User: The target is the phosphocarrier protein HPr from Streptosporangiales.

Target sequence: MAERKVTVESEVGLHARPAATFVQTATKAPMDVTVVKMGSGGTPVNAKSILSVLALDVRHGDTIIISAEGDGADSVLDQLAAIASAS

Starting nanobody, numbered sequentially along the chain: QVQLQESGGGLVQAGGSLRLSCTTSGFTFSLKLLSWFRQAPGEEREFVGAILRNEPLADYADSVKGRFTISRDNAKNTFYLQMNSLKTEDTAVYYCAAATTLPGDPSLPSKYDYWGQGTQVTVSS

This is the structural model for those sequences.
Amino acid sequence: MAERKVTVESEVGLHARPAATFVQTATKAPMDVTVVKMGSGGTPVNAKSILSVLALDVRHGDTIIISAEGDGADSVLDQLAAIASAS
Amino acid sequence: QVQLQESGGGLVQAGGSLRLSCTTSGFTFSLKLLSWFRQAPGEEREFVGAILRNEPLADYADSVKGRFTISRDNAKNTFYLQMNSLKTEDTAVYYCAAATTLPGDPSLPSKYDYWGQGTQVTVSS
């Protein structure tokens, strides 16, 4: 299990184009990828689902944990972390 | 109350296409998520896909991704399931559903507040 803790720097949070790019990137990954908003008390959701990601309601300045397991997980997580932390 | 009615089901040959419609009526401005499910005899109700009412953002089950497309026409209070490249395993009763909230897991039938009566799709080889 690889993880990345990422502060979201986009002014729109993980919504609109940043969310679409995040999910498109996750969808290309060969392994399952999950994401959760820190402090929400919620269960990690499928990062390959645009509807589930939007339901997290991740805003500018929120921190998320993204997780994946298996070969290539670190590369996928690095890409997703870069998308989420871009401003 | 919201009411949902499916139409457009029927018999189609494998490889063919069919478009289902779901007309919504009643207190429809409260709806946030519109979805299609299907159920084959002896099986549990299976998620097909869901779309936001106000944006063209949708999720699809892996088994239909690339072949099925959900769209909507809010002026007509109708949403659609365009089914292409149909296979015999797509044979089922198709249900439309709607929710007033955006759930964390749109694939769960328990997350939907309103359901249609179903329309039969039969794919012959």

Reply: All structures and binding effects here are computed predictions, not measurements.

User: Good or bad for binding: the nanobody swaps Leu52Phe, Gly104Pro, Asp105Ala and Pro106Arg?

Reply: Bad, by prediction, so the starting design stays the parent, the best so far. Its Leu52 and Pro106 rest against target Leu51, and its Gly104 backbone hydrogen-bonds to target Ser52. The variant has no reliable pose, so the cause is unclear.

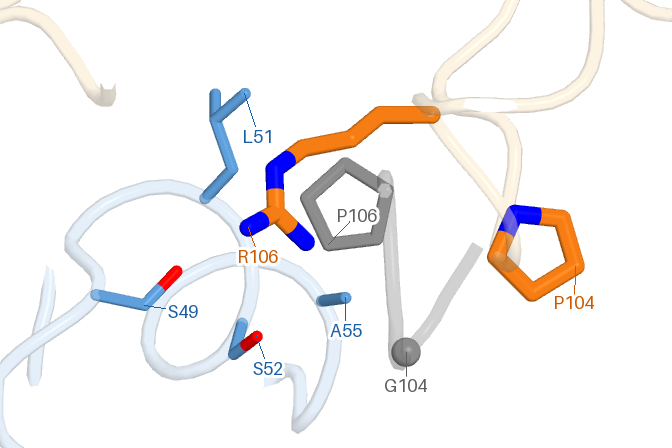
Pro106Arg and Gly104Pro, with old side chains gray, new ones orange, and target Ser49, Leu51, Ser52 and Ala55 blue. Here and below, any dashes link polar atoms that lie close in one sampled model; the discussion ignores those that don't recur across predictions.

User: Would Ala58Gly with Gly104Ser help or hurt?

Reply: Help, in the model, and this becomes the parent. Binder Ser104 keeps the backbone bond to target Ser52, while binder Gly58 grazes target Leu51 as well as Ile50. Binder Leu33 now meets target Leu51, which may explain the gain.

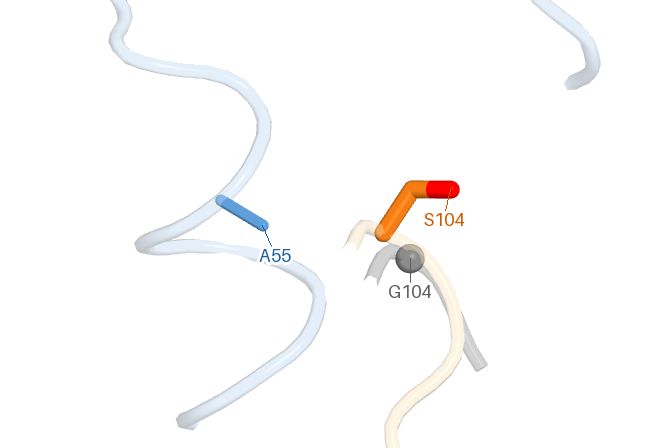
Gly104Ser with target Ala55.

User: Rate Lys32Ile, Pro103Leu and Ser104Leu together.

Reply: Most likely very beneficial, the predictions say, and all three carry forward. In CDR3, Leu104 keeps the backbone bond and adds contact with target Val45, Ala55 and Leu56. Covering that nonpolar patch plausibly drives the gain, though the swap is not isolated. Binder Leu103 only skims the target, Ile32 makes no lasting contact, and Leu102 loses its contact with target Leu51.

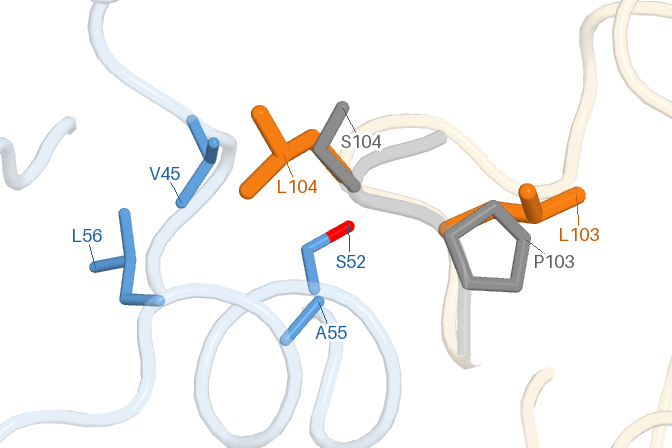
Ser104Leu and Pro103Leu with target Val45, Ser52, Ala55 and Leu56.

User: Is the Thr28Val, Phe29Ser, Thr100Arg, Ser107Thr variant worse than the parent?

Reply: No, it is predicted to be better and becomes the parent. None of these positions touches the target consistently before or after, so the contacts do not explain why.

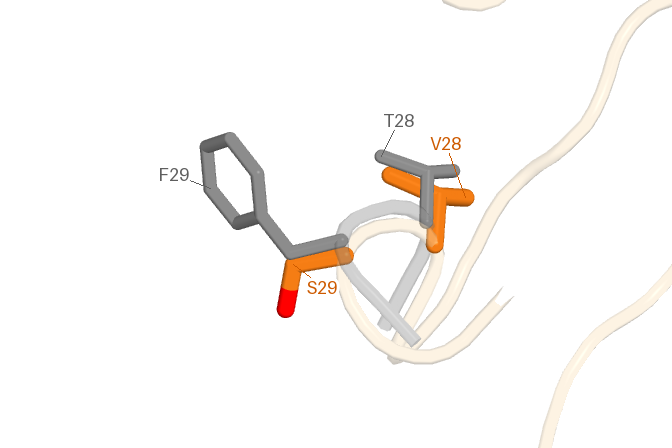
Thr28Val and Phe29Ser, with no target residue close enough to draw.

User: Claim: Leu57Ile, Gly58Tyr and Leu104Asp make a better binder. Agree or disagree?

Reply: Disagree; predicted binding is far worse, with no dependable pose. Aspartate would bring a charge to the nonpolar patch that binder Leu104 covers, which is probably costly. The CDR2 swaps, where the parent lightly touches target Leu51, may contribute.

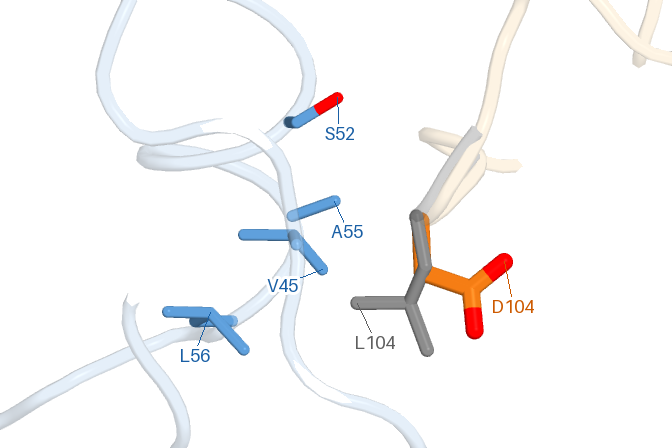
Leu104Asp laid onto the parent's pose, with target Val45, Ala55 and Leu56.

User: Do Leu33His, Leu57Arg and Leu104Phe weaken or strengthen the grip?

Reply: They weaken it greatly in the model, leaving the binder's placement uncertain. Binder Leu33 sits against target Leu51 and binder Leu57 brushes it, so polar replacements may suit it poorly. Phenylalanine may also be too bulky at 104.

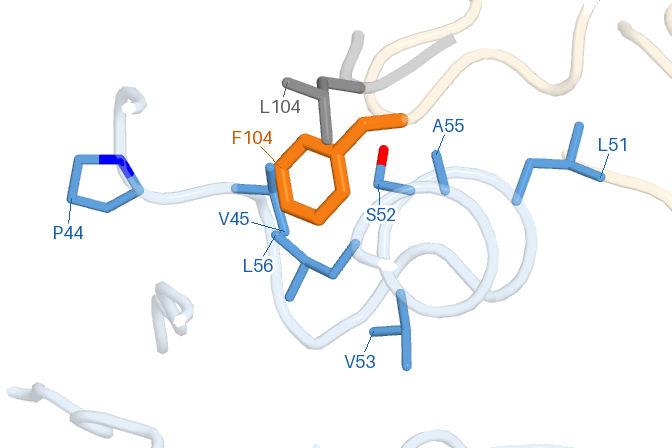
Leu104Phe laid onto the parent's pose, with target Val45, Ser52, Ala55 and Leu56.

User: Good or bad: Leu103Thr with Pro106Leu?

Reply: Very bad, by prediction, and no trustworthy pose emerges. Binder Pro106 lies against target Leu51, while binder Leu103 makes only glancing contacts. Leucine at 106 is still nonpolar, so proline's shape or stiffness may matter.

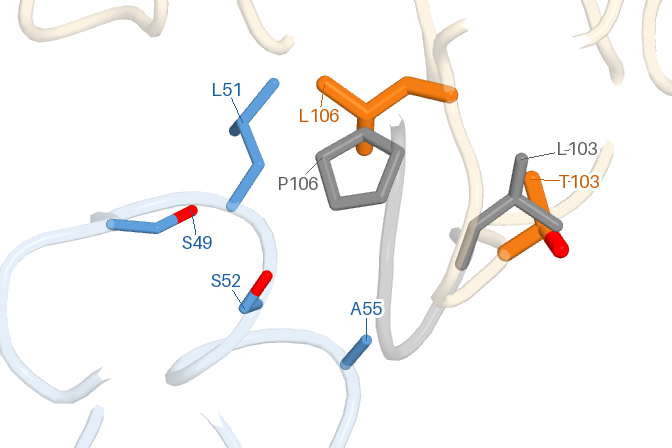
Pro106Leu and Leu103Thr with target Ser49, Leu51, Ser52 and Ala55.

User: Would Leu103Ala with Pro106Val help or hurt?

Reply: Hurt, and by a large computed margin. Binder Val106 still meets target Leu51, while binder Ala103 grazes target Ala55 but loses light contact with Leu51 and Ser52. Such small changes hardly explain the drop; altered loop shape is one possibility.

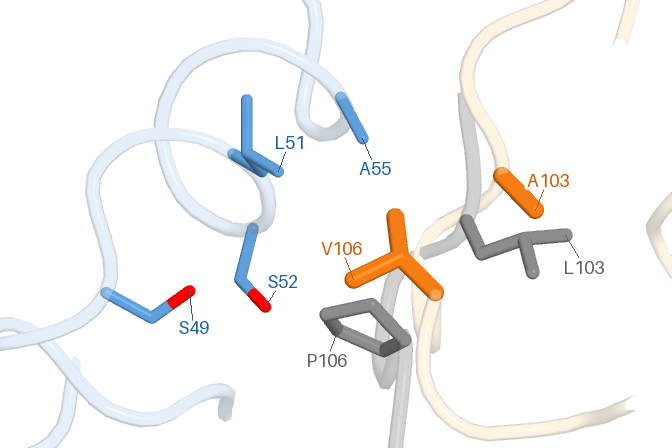
Pro106Val and Leu103Ala with target Ser49, Leu51, Ser52 and Ala55.

User: Rate Ile32Lys, Gly58Ala, Leu103Pro and Leu104Gly.

Reply: Most likely very harmful to predicted binding. These restore starting residues. Binder Gly104 keeps the bond to target Ser52 but gives up target Val45, Ala55 and Leu56, and binder Leu33 leaves target Leu51. The backbone bond apparently cannot make up for the lost nonpolar contact.

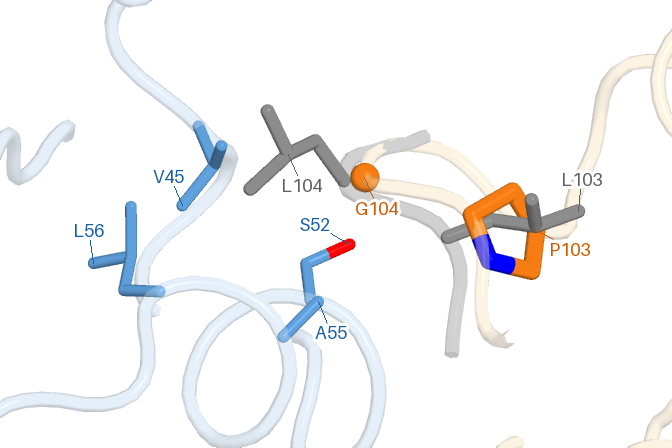
Leu104Gly and Leu103Pro with target Val45, Ser52, Ala55 and Leu56.

User: Is the Ala50Val, Asp59His, Leu104Phe variant worse than the parent?

Reply: Yes, far worse in the model, with no settled pose. Binder Asp59 hydrogen-bonds to target Ser49 and the backbone of target Ile50 and Leu51, a network histidine probably cannot reproduce. Extra bulk at binder positions 50 and 104 could also interfere.

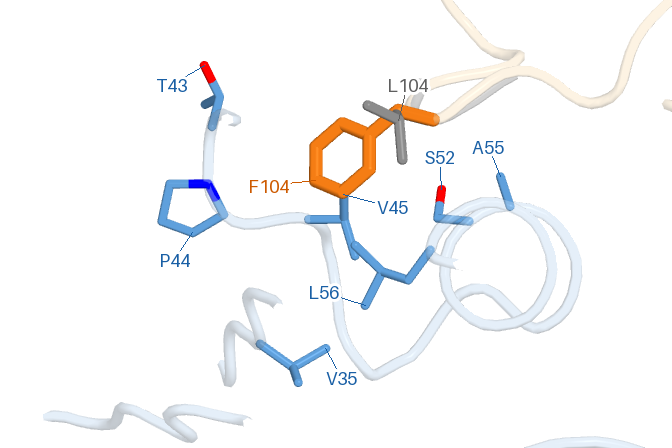
Leu104Phe laid onto the parent's pose, with target Val35, Val45, Ala55 and Leu56.

User: Claim: Asp59Met with Leu103Trp improves on the parent. Agree?

Reply: Disagree; it is predicted to bind far worse and cannot be placed reliably. Binder Asp59 sits at the start of a target helix, where exposed backbone NH groups suit a carboxylate. Methionine lacks that group, though a large tryptophan at 103 may share the blame.

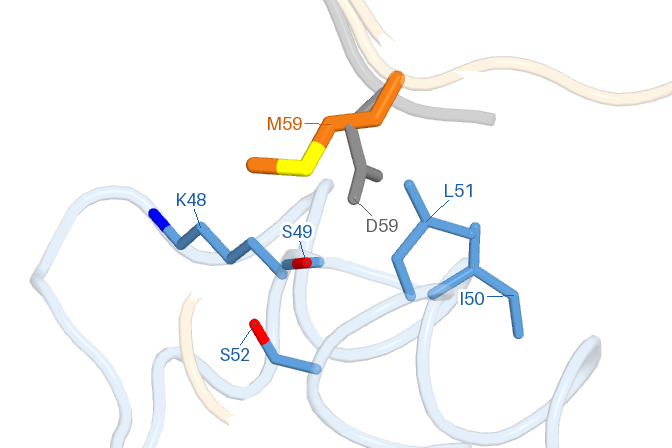
Asp59Met laid onto the parent's pose, with target Ser49, Ile50 and Leu51.

User: Do Ile51His, Leu57Pro, Asp59Met and Asp105Asn weaken or strengthen the grip?

Reply: They sharply weaken the predicted grip, and the pose is unresolved. Binder Ile51, Leu57 and Asp105 touch the target only lightly, so losing Asp59's hydrogen bonds is a natural suspect. Proline might also distort CDR2.

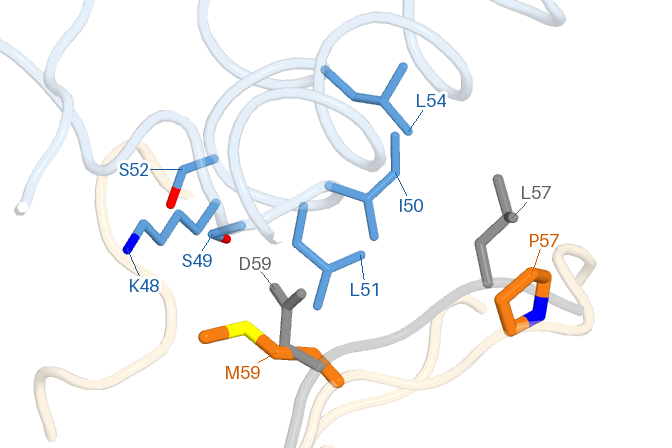
Asp59Met and Leu57Pro laid onto the parent's pose, with target Ser49, Ile50, Leu51 and Leu54.

User: Good or bad: Ile51Leu, Leu57Ile, Asp59Tyr and Leu102Val?

Reply: Very bad, as computed, with no credible pose. Three swaps are conservative, but tyrosine probably cannot fit Asp59's bonding site. Valine may also fall short of target Leu54 and Ala55, which binder Leu102 reaches.

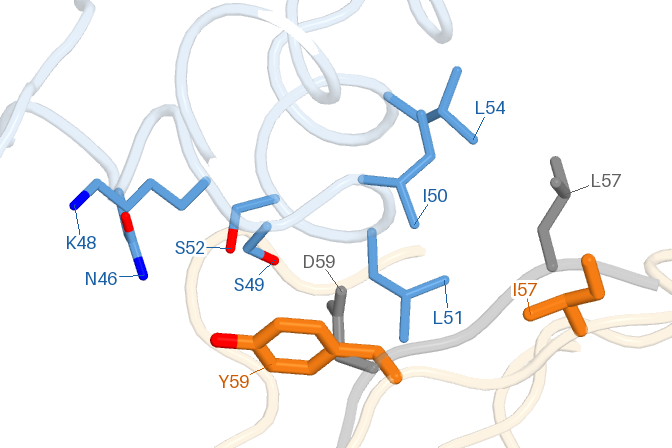
Asp59Tyr and Leu57Ile laid onto the parent's pose, with target Ser49, Ile50, Leu51 and Leu54.

User: Would Gly58Ser, Leu103Ser, Leu104Ile and Pro106Val help or hurt?

Reply: They are expected to hurt badly, and the new contacts are uncertain. Isoleucine branches closer to the backbone than leucine and may fit target Val45, Ala55 and Leu56 less well. However, both earlier variants that replace Leu103 and Pro106 together also fare badly.

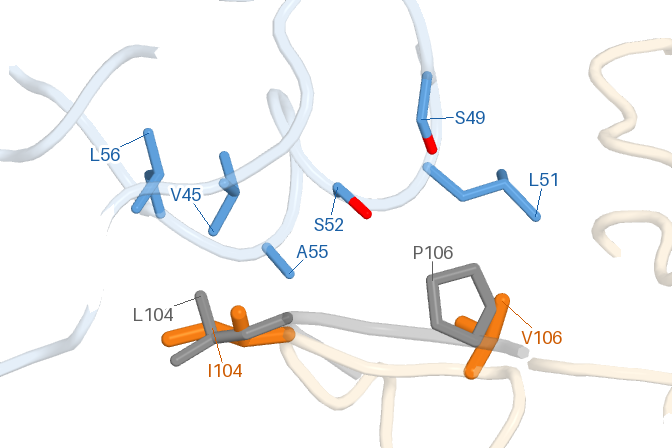
Leu104Ile and Pro106Val with target Val45, Leu51, Ala55 and Leu56.

User: Rate Asp59Leu, Leu102Trp and Pro106Thr.

Reply: Very harmful, most likely, as the prediction goes, with no firm pose. Three contacts are at stake: the hydrogen bonds around target Ser49, binder Leu102's fit against target Leu54 and Ala55, and binder Pro106's against target Leu51. Their shares cannot be separated.

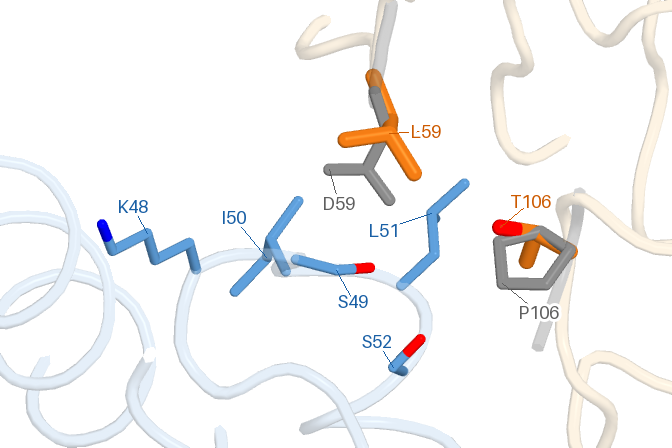
Asp59Leu and Pro106Thr laid onto the parent's pose, with target Ser49, Ile50 and Leu51.

User: Is the Leu52Phe, Gly58Met, Leu104Pro variant worse than the parent?

Reply: Yes, much worse by prediction, with no convincing placement. Proline has no backbone NH and less reach than leucine, so it could cost both the bond to target Ser52 and the nonpolar contacts. Phenylalanine at binder position 52 may crowd target Leu51.

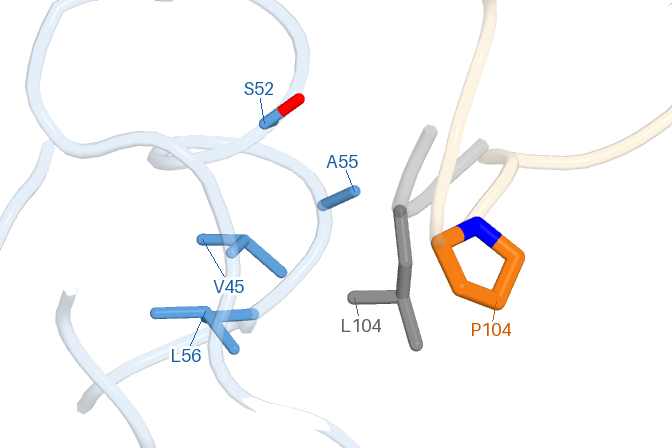
Leu104Pro laid onto the parent's pose, with target Val45, Ser52, Ala55 and Leu56.

User: Claim: Leu104His with Asp105Glu makes a better binder. Agree?

Reply: Disagree; modelled binding is far worse. Binder His104 only grazes target Ala55, losing target Val45, Leu56 and the bond to Ser52. Binder Glu105 loses a light touch on that serine too. The more polar ring seems a poor match for this patch, though neither swap is isolated.

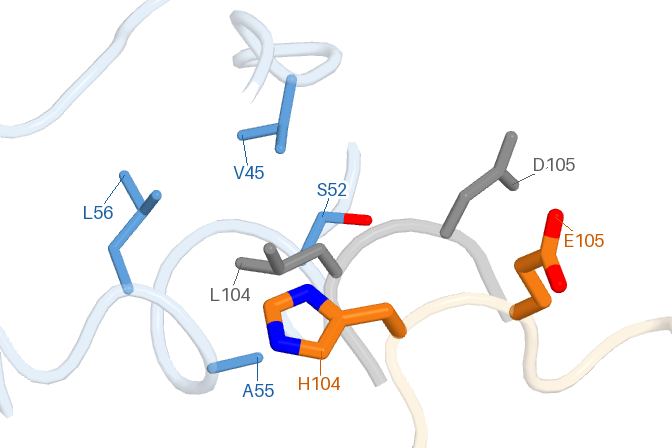
Leu104His and Asp105Glu with target Val45, Ser52, Ala55 and Leu56.

User: Do Leu57His and Asp105Gly weaken or strengthen the grip?

Reply: They weaken it severely in the prediction, leaving no clear pose. Binder Leu57 just brushes target Leu51 and Leu54, as binder Asp105 does target Ser52, so direct contacts explain little. These residues may support the shapes of their loops.

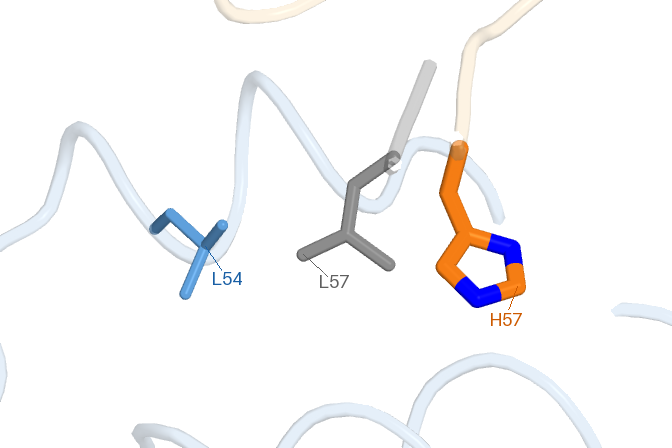
Leu57His laid onto the parent's pose, with target Leu54.

User: Which design is best overall?

Reply: The one carrying Thr28Val, Phe29Ser, Lys32Ile, Ala58Gly, Thr100Arg, Pro103Leu, Gly104Leu and Ser107Thr. It is predicted to bind far better than the start, with moderate confidence in its interface.

Final sequence: QVQLQESGGGLVQAGGSLRLSCTTSGFVSSLILLSWFRQAPGEEREFVGAILRNEPLGDYADSVKGRFTISRDNAKNTFYLQMNSLKTEDTAVYYCAAARTLLLDPTLPSKYDYWGQGTQVTVSS

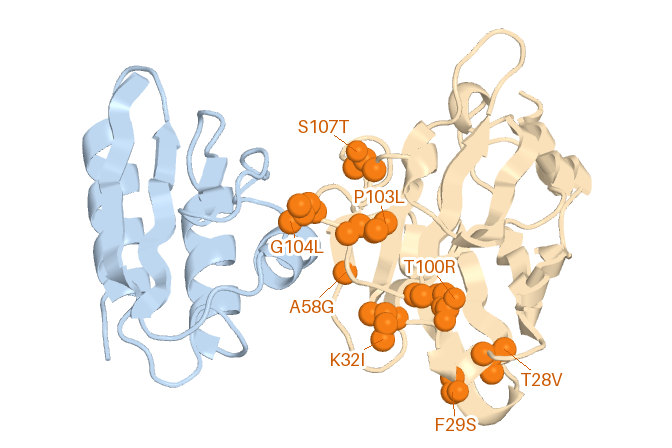
The final complex, target pale blue and binder pale orange, with side chains that differ from the start as orange spheres.

User: What does this target want from a binder?

Reply: The predictions favor aliphatic side chains over its nonpolar helix face. Binder Leu33, Leu52 and Pro106 surround target Leu51, and binder Leu102 covers target Leu54 and Ala55. Binder Leu104 reaches target Val45, Ala55 and Leu56 while its backbone bonds to Ser52. They also favor a short, charged anchor, binder Asp59, bonding to target Ser49 and the backbone of Ile50 and Leu51.

They disfavor variants that replace binder Asp59 or Pro106, put aromatic or polar residues in place of the contact leucines, or exchange Leu104 even for isoleucine. Light contact does not make binder positions 57, 103 and 105 safe to change. Every variant combines swaps, so each single-position preference remains an inference.